# Changing an antibody Fv against CheX

The target is the chemotaxis protein CheX from Tranquillimonas rosea.

Target sequence: MPDALLLSDRLDHAATAALHADLLARRGTALEVDGRKVTFLGTLAAQLLVSAKKTWAQDGLAFHITPSEDMAAQVDGLGLGEELLDGEAPR

Starting Fv, with each chain numbered sequentially: VH: QVQLVQSGAEVKKPGESVKVSCKASGYNFTDYGIHWVRQAPGQGLEWMGWIRTNTGEPQYNEKFKGRVTITADKSTSTAYMELSSLRSEDTAVYYCARISPDDAYWGQGTTVTVSS VL: DIQMTQSPSSLSASVGDRVTITCKASQNISNYFAWYQQKPGKAPKLLISSASTLQSGVPSRFSGSGSGTDFTLTISSLQPEDFATYFCQQLDKFPFTFGQGTKVEIK

In silico complex, binder last:
Amino acid sequence: MPDALLLSDRLDHAATAALHADLLARRGTALEVDGRKVTFLGTLAAQLLVSAKKTWAQDGLAFHITPSEDMAAQVDGLGLGEELLDGEAPR
Amino acid sequence: QVQLVQSGAEVKKPGESVKVSCKASGYNFTDYGIHWVRQAPGQGLEWMGWIRTNTGEPQYNEKFKGRVTITADKSTSTAYMELSSLRSEDTAVYYCARISPDDAYWGQGTTVTVSS
Amino acid sequence: DIQMTQSPSSLSASVGDRVTITCKASQNISNYFAWYQQKPGKAPKLLISSASTLQSGVPSRFSGSGSGTDFTLTISSLQPEDFATYFCQQLDKFPFTFGQGTKVEIK
Repeated sequence: MPDALLLSDRLDHAATAALHADLLARRGTALEVDGRKVTFLGTLAAQLLVSAKKTWAQDGLAFHITPSEDMAAQVDGLGLGEELLDGEAPR
Repeated sequence: QVQLVQSGAEVKKPGESVKVSCKASGYNFTDYGIHWVRQAPGQGLEWMGWIRTNTGEPQYNEKFKGRVTITADKSTSTAYMELSSLRSEDTAVYYCARISPDDAYWGQGTTVTVSS
Repeated sequence: DIQMTQSPSSLSASVGDRVTITCKASQNISNYFAWYQQKPGKAPKLLISSASTLQSGVPSRFSGSGSGTDFTLTISSLQPEDFATYFCQQLDKFPFTFGQGTKVEIK
């Protein structure tokens, strides 16, 4: 997907600032988020993705995440599965 | 049940302003933005802009050259669109809508007639 | 801005005919695309979201297909209540843009 936002394999505290900037640059367009390489999802990055999903909902633009198995498990472990990944399947 | 109910028809002269209201019900108003779309007689649909109802931040189609102002009042679940410096080509039906990838809810439309 | 070009701008058809309306986007919009039906004096009604997802309460004779730049609305057997104007819309990016419309008339 040429227009997908590719998440890095480790979404720790340091990676969250870059993710925030990437999301801001994509405002006003439908967004596909490719999380298939993610092996670690930090809490701050997870919260940022939830905030982004709500922002895109306000815009009326699509926001879809394709998680890895690891990412999906970590989202679920944080209690965010329904909020962030409802209707999304890991690949 | 989601509803968007708009204010009634308006007749205006060139140079005047019009303000159309859009009252939302059946959902949490601050969860979704409100879009404004107009349709001139016999013509297609033209997106005018939208507002984030949670922050009050609007964005506008550049075509309207700063003549449009979109606002929202959270306490009444009502969005407003004001168009100033009216011209005869602004004669149209004005719609508010809650538009998303999966659904859309439209107000009944407000006819604005601009005649000299 | 993304231009949405519908074809044809109007057509005449009889009850029972198969009707095909096309819409072309000026750039790739994936499946971020919708079809609307509009009758005189009424607001647009969403028929199909995401290029092919039929809305609840819309008859199965309506179908949508396509992805990228080329999209098609098909009515398999036209009914009297289907005489209306049909619009496409892109939902890939702001500003949201619509096709100019296709008027479907009685032959």

All structures and binding effects here, however plausible, are computed rather than measured.

## Heavy Arg52His and light Asp92Trp

Which way do heavy Arg52His and light Asp92Trp shift affinity? Neither way; predicted affinity is about unchanged.

Heavy Arg52 forms a salt bridge with target Asp59 but sits near the like-charged target Arg27. Histidine gives up both and hydrogen-bonds to target Gln58. Light Trp92 keeps the backbone hydrogen bond to target Ala30 and adds contact with target Pro2 and Thr29. Gains and losses may cancel, and the starting design remains the running best.

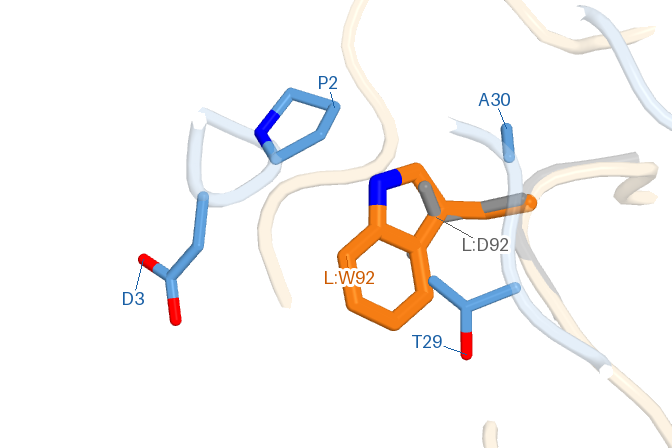
Light Asp92Trp near target Pro2, Asp3, Thr29 and Ala30, with the old side chain gray, the new one orange and target residues blue. Throughout, dashed lines are the polar contacts of just the one model drawn; some don't hold up in repeat predictions, and the text doesn't count them.

## Heavy Arg52Ser and Thr53Asn

What should we expect from heavy Arg52Ser and Thr53Asn? Probably diminished binding.

In CDR-H2, Ser52 loses the salt bridge and only grazes target Gln58. Thr53 holds that glutamine through backbone and side-chain hydrogen bonds, whereas Asn53 finds no lasting contact. A looser grip on the glutamine is a likely cause, and neither change stays.

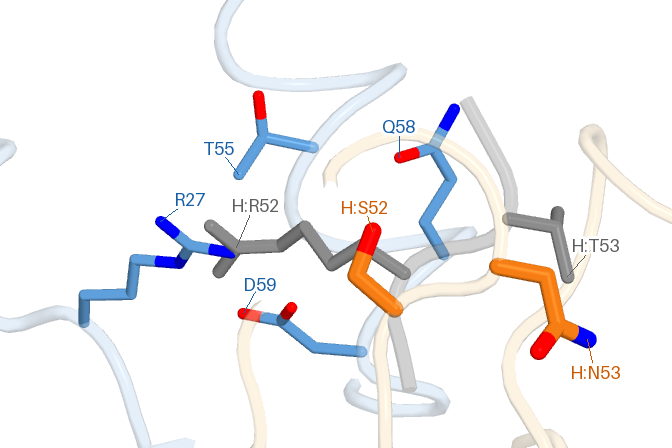
Heavy Arg52Ser and Thr53Asn near target Arg27, Gln58 and Asp59.

## Heavy Asp31Tyr and Pro101Phe

Are heavy Asp31Tyr and Pro101Phe an upgrade over the running best? Yes, a predicted upgrade.

Tyr31 in CDR-H1 keeps the backbone bond to target Gln58 and reaches target Pro90 and Arg91. In CDR-H3, Pro101 lies against target Gly60, Leu61 and Ala62, but proline has no backbone NH to donate. Phe101 has one, and it forms a backbone hydrogen bond with target Gly60 while still touching Ala62. Either change could contribute, and both enter the running best.

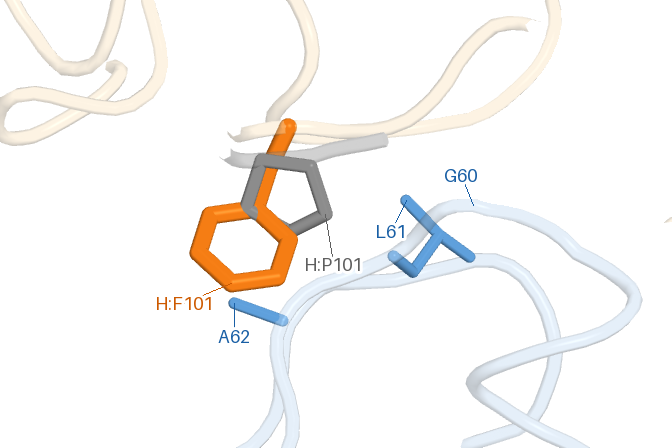
Heavy Pro101Phe beside target Gly60, Leu61 and Ala62.

## Light Phe96His

What happens to binding with light Phe96His? It weakens in the model.

Phe96 in CDR-L3 rests against target Leu61. Histidine keeps that contact and adds a hydrogen bond to the backbone of target Asp59, but light Phe94 loses touch with both residues. A polar ring probably suits this hydrophobic spot less well, so Phe96 stays.

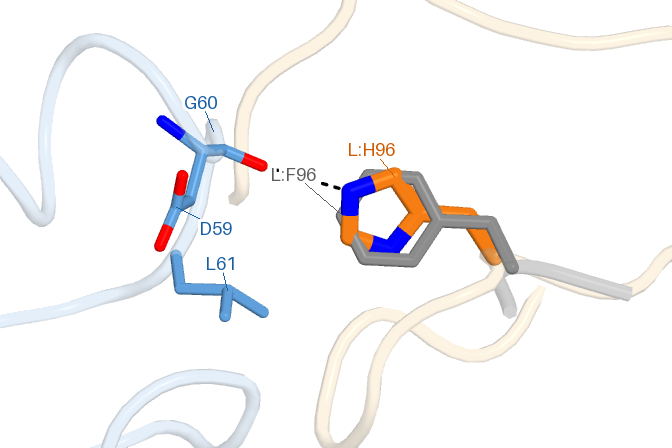
Light Phe96His beside target Asp59, Gly60 and Leu61.

## Heavy Thr30Leu and Phe101Pro

Gain, loss or no change from heavy Thr30Leu and Phe101Pro? A predicted loss.

Leu30 keeps threonine's backbone bond to target Gln58. Restoring Pro101 removes the backbone bond to target Gly60, and heavy Ser100 loses contact with that glycine too. This makes proline the likelier culprit, though the changes are not separated. Both are dropped.

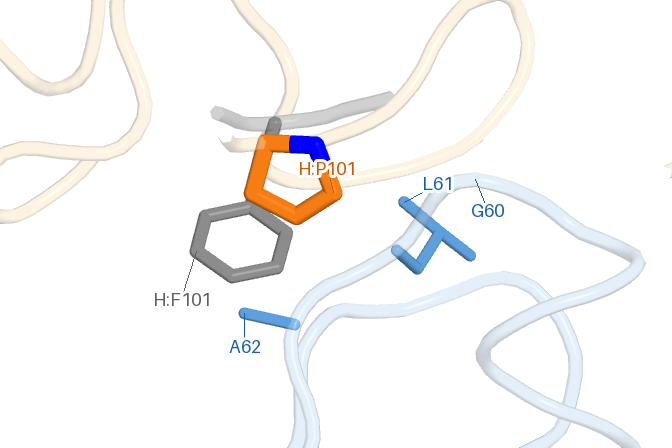
Heavy Phe101Pro beside target Gly60, Leu61 and Ala62.

## Heavy Thr30Glu and Tyr31Arg

In which direction do heavy Thr30Glu and Tyr31Arg move affinity? Neither; it likely stays about level.

Both positions still bond to target Gln58 through their backbones, which may explain their tolerance. Arg31 gives up tyrosine's contacts with target Pro90 and Arg91 at little apparent cost. The running best stands.

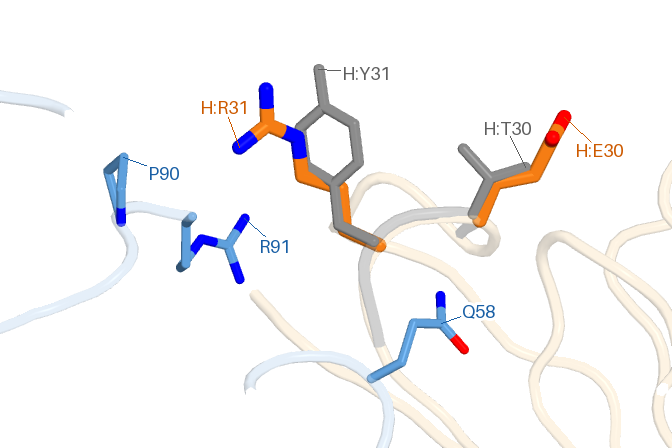
Heavy Thr30Glu and Tyr31Arg near target Gln58, Pro90 and Arg91.

## Heavy Arg52Asn and light Asp92Tyr

What is the expected outcome of heavy Arg52Asn and light Asp92Tyr? Probably improved binding.

Heavy Asn52 stays against target Gln58, shedding both the salt bridge to target Asp59 and the positive charge near target Arg27. Light Tyr92 keeps its backbone bond to target Ala30 and spreads its ring over Pro2, Thr29 and Ala30, a surface that plausibly suits an aromatic better than a carboxylate. The pair shares the credit and joins the running best.

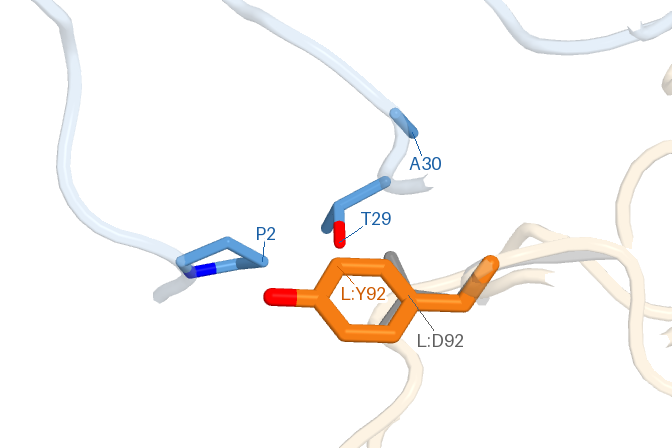
Light Asp92Tyr beside target Pro2, Thr29 and Ala30.

## Heavy Phe101Tyr

Does heavy Phe101Tyr improve on the running best? No, it is a sideways move in the prediction.

Tyrosine preserves the backbone bond to target Gly60 and the contact with Ala62, and also reaches target His64. The added hydroxyl seems to contribute little, so Phe101 remains.

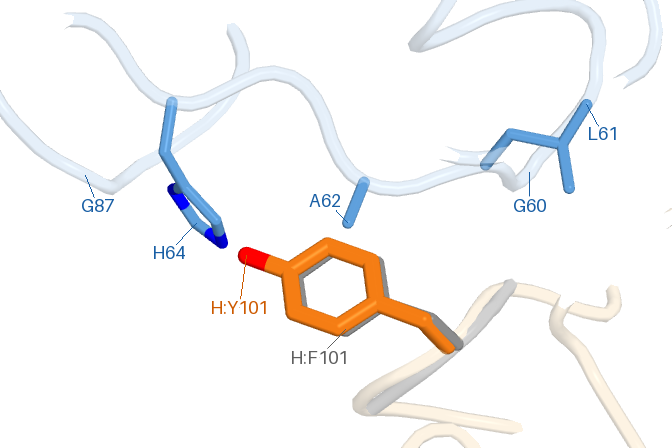
Heavy Phe101Tyr near target Gly60, Leu61, Ala62 and His64.

## Heavy Ser100Thr and light Tyr92Leu

How does binding respond to heavy Ser100Thr and light Tyr92Leu? It is predicted to weaken.

Heavy Thr100 touches target Gly60 just as serine does. Light Leu92 still meets target Pro2 and Thr29 and bonds to the Ala30 backbone, but no longer covers that alanine. Losing the flat ring may matter, although threonine's extra methyl could too. Neither is kept.

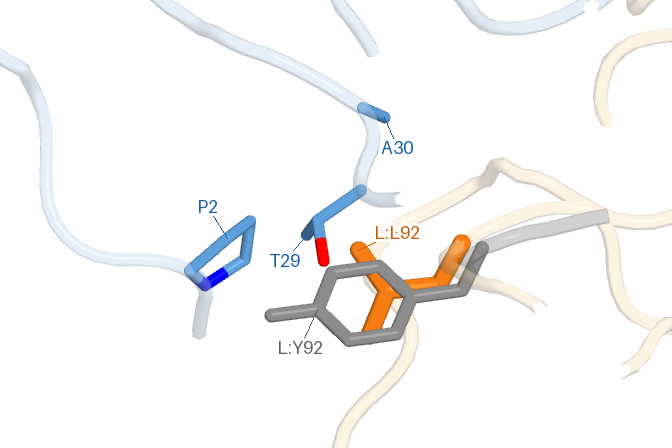
Light Tyr92Leu beside target Pro2, Thr29 and Ala30.

## Heavy Tyr32Trp and Asn54His

Do heavy Tyr32Trp and Asn54His bring a gain, a loss or no change? A computed loss.

In the running best, heavy Tyr32 nestles against target Ala57, Ala89 and Pro90 and hydrogen-bonds to the Pro90 backbone. Tryptophan merely brushes target Ala57 and Gln58, and heavy Tyr31 loses Pro90 as well. Position 54 hardly reaches the target with either residue, which points to a poorly fitting tryptophan. Both changes are discarded.

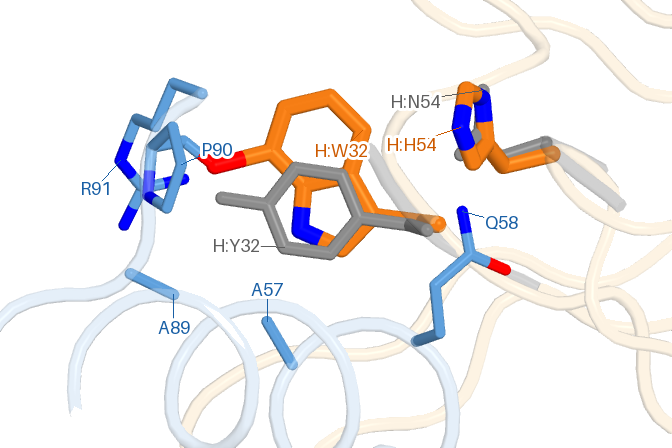
Heavy Tyr32Trp and Asn54His near target Ala57, Gln58, Ala89 and Pro90.

## Heavy Asn52Tyr

Which way does heavy Asn52Tyr push affinity? Downward; affinity likely drops.

Where asparagine touches only target Gln58, tyrosine adds hydrogen bonds to target Arg27 and Asp59. Yet heavy Trp50 loses target Asp59, heavy Tyr32 loses Ala89, and light Tyr92 no longer covers Ala30. The large ring may win its own contacts by unsettling others. Asn52 stays.

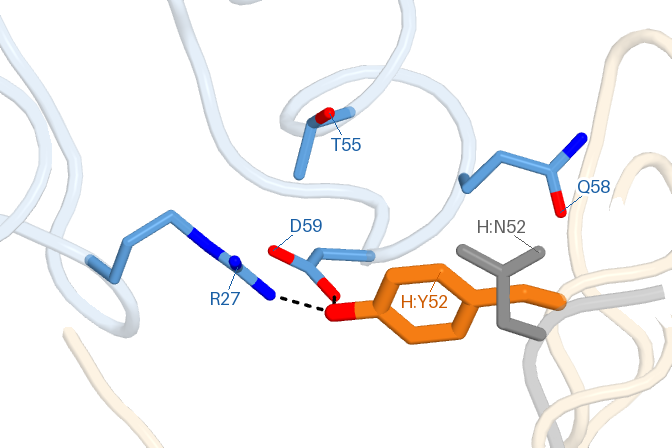
Heavy Asn52Tyr near target Arg27, Gln58 and Asp59.

## Heavy Tyr31Glu

What should heavy Tyr31Glu do to binding? Probably very little.

Glutamate abandons target Pro90 and Arg91 and only skims Ala57 and Gln58. Heavy Tyr32 also loses target Ala89 and its bond to Pro90, and the contacts do not explain why this costs so little. Tyr31 is retained but appears dispensable.

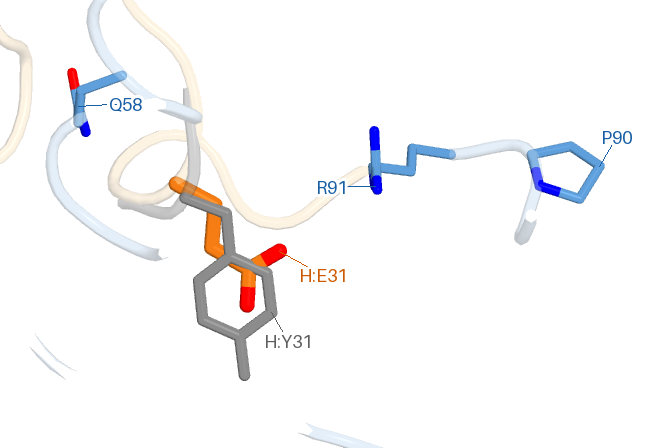
Heavy Tyr31Glu near target Gln58, Pro90 and Arg91.

## Light Asn28Val and Lys93Gln

Are light Asn28Val and Lys93Gln an upgrade? No, the model makes them a sideways move.

Both original residues hardly meet the target. Val28 in CDR-L1 now leans on target Met1, and Gln93 hydrogen-bonds to target Thr29. These contacts may be too peripheral to matter, and neither change is carried forward.

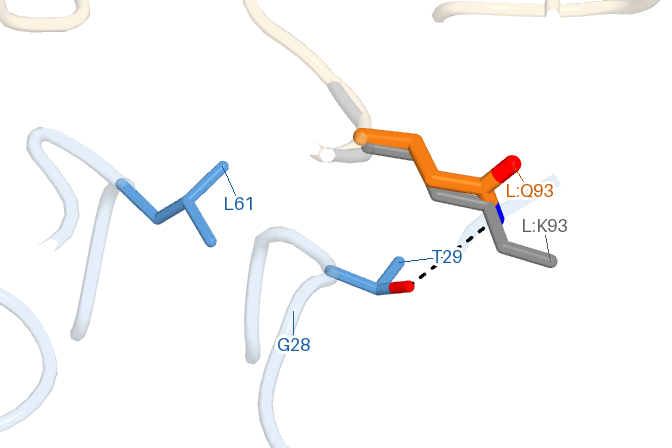
Light Lys93Gln near target Gly28, Thr29 and Leu61.

## Light Tyr92Phe

What happens if we go with light Tyr92Phe? Not much; predicted binding is roughly unchanged.

Phenylalanine reproduces tyrosine's contacts with target Pro2, Thr29 and Ala30, including the backbone bond. This suggests that the ring does the work and the hydroxyl is optional. The running best keeps Tyr92.

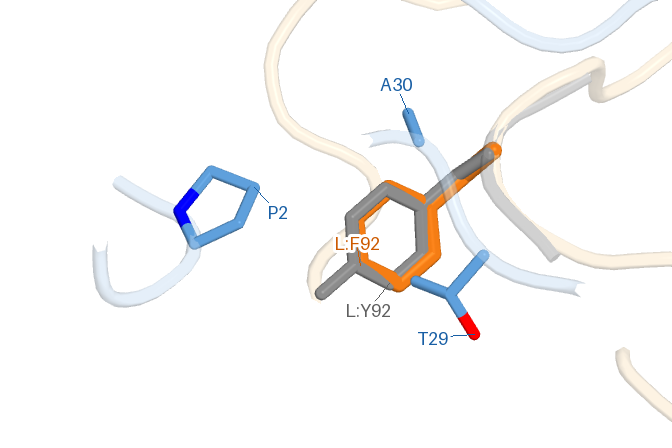
Light Tyr92Phe beside target Pro2, Thr29 and Ala30.

## Heavy Tyr31Phe and light Tyr92Pro

Gain, loss or no change from heavy Tyr31Phe and light Tyr92Pro? A large predicted loss.

The whole pose shifts. Light Pro92 leaves target Pro2, Thr29 and Ala30 and bonds to the Ala62 backbone instead. Heavy Phe31 trades target Pro90 and Arg91 for a backbone bond to Arg27, and heavy Thr30 releases target Gln58. Since position 31 tolerates far less conservative changes, suspicion falls on proline, which restricts the CDR-L3 backbone. Neither change survives.

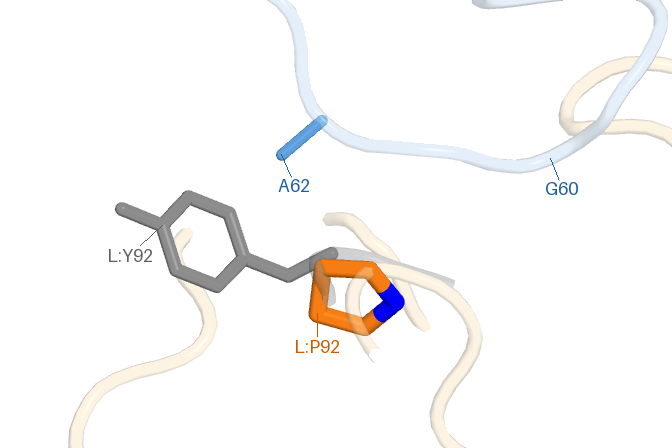
Light Tyr92Pro near target Gly60 and Ala62, with the old binder laid onto the new pose.

## Heavy Tyr32Leu and Phe101Arg

Where do heavy Tyr32Leu and Phe101Arg take affinity? Downward; it likely drops steeply.

Leu32 keeps target Ala57 but loses Ala89 and Pro90, hydrogen bond included. Arg101 still touches target Ala62 but lacks the backbone bond to Gly60, so having a backbone NH does not guarantee that bond. Weakening two sites at once may explain the size of the drop. Both aromatics stay.

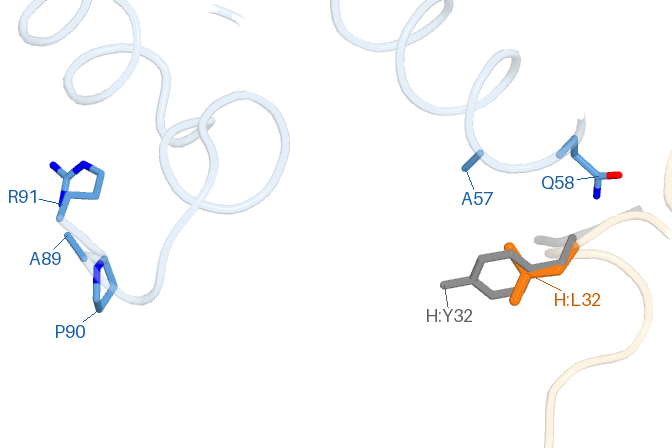
Heavy Tyr32Leu near target Ala57, Ala89 and Pro90.

## Light Phe94Leu

What outcome do we expect from light Phe94Leu? Probably improved binding.

In the running best, Phe94 touches only target Gly28. Leucine keeps the backbone hydrogen bond to that glycine and settles against target Asp59 and Leu61. The smaller, branched side chain seems to fit better here. Made alone, this change earns the credit and is kept.

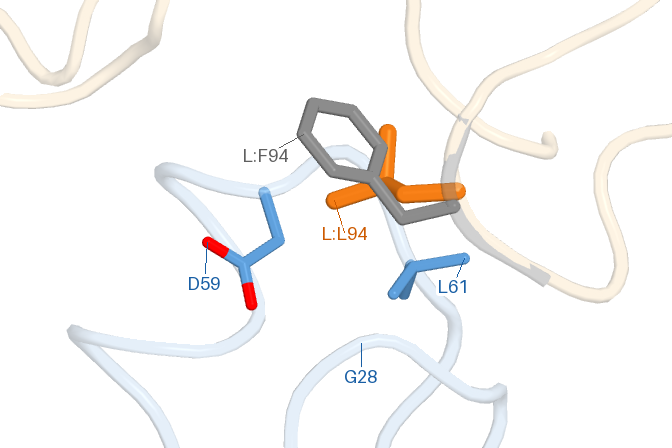
Light Phe94Leu beside target Gly28, Asp59 and Leu61.

## The final design

The best design overall carries heavy Asp31Tyr, Arg52Asn and Pro101Phe with light Asp92Tyr and Phe94Leu. It is predicted to bind far better than the start, with a confidently modelled interface.

Final sequence: VH: QVQLVQSGAEVKKPGESVKVSCKASGYNFTYYGIHWVRQAPGQGLEWMGWINTNTGEPQYNEKFKGRVTITADKSTSTAYMELSSLRSEDTAVYYCARISFDDAYWGQGTTVTVSS VL: DIQMTQSPSSLSASVGDRVTITCKASQNISNYFAWYQQKPGKAPKLLISSASTLQSGVPSRFSGSGSGTDFTLTISSLQPEDFATYFCQQLYKLPFTFGQGTKVEIK

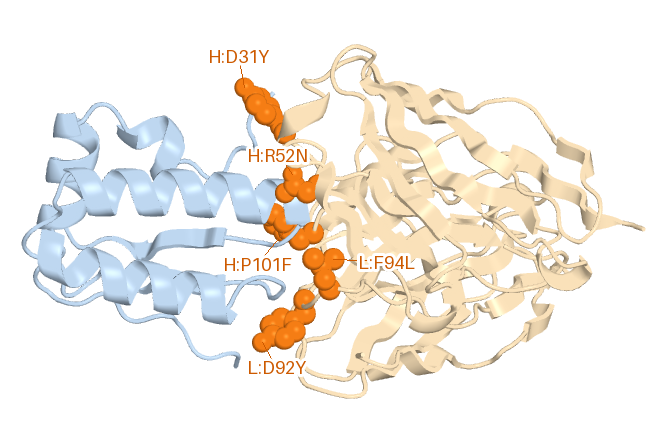
The final complex, with the target pale blue, the binder pale orange and side chains that differ from the start as orange spheres.

## What CheX wants from a binder

The predictions favor a firm hold on the target stretch from Ala57 to Ala62. Target Gln58 takes hydrogen bonds from the backbones of heavy Thr30 and Gly33 and from heavy Thr53, with Trp50 and a compact, neutral Asn52 alongside. Heavy 101 does best with phenylalanine or tyrosine, bonded through its backbone to target Gly60. Target Leu61 favors hydrophobic partners, leucine at light 94 and phenylalanine at light 96.

On the flanks, the predictions favor tyrosine at heavy 32, against target Ala57, Ala89 and Pro90, and tyrosine or phenylalanine at light 92, over target Pro2, Thr29 and Ala30. Light Tyr32 adds a hydrogen bond to target Glu32. Heavy 31 is permissive.

The predictions argue against tyrosine at heavy 52 and histidine at light 96, even though both add hydrogen bonds. On the weaker evidence of paired changes, they also disfavor proline or leucine at light 92, proline or arginine at heavy 101, and replacing heavy Tyr32 or Thr53.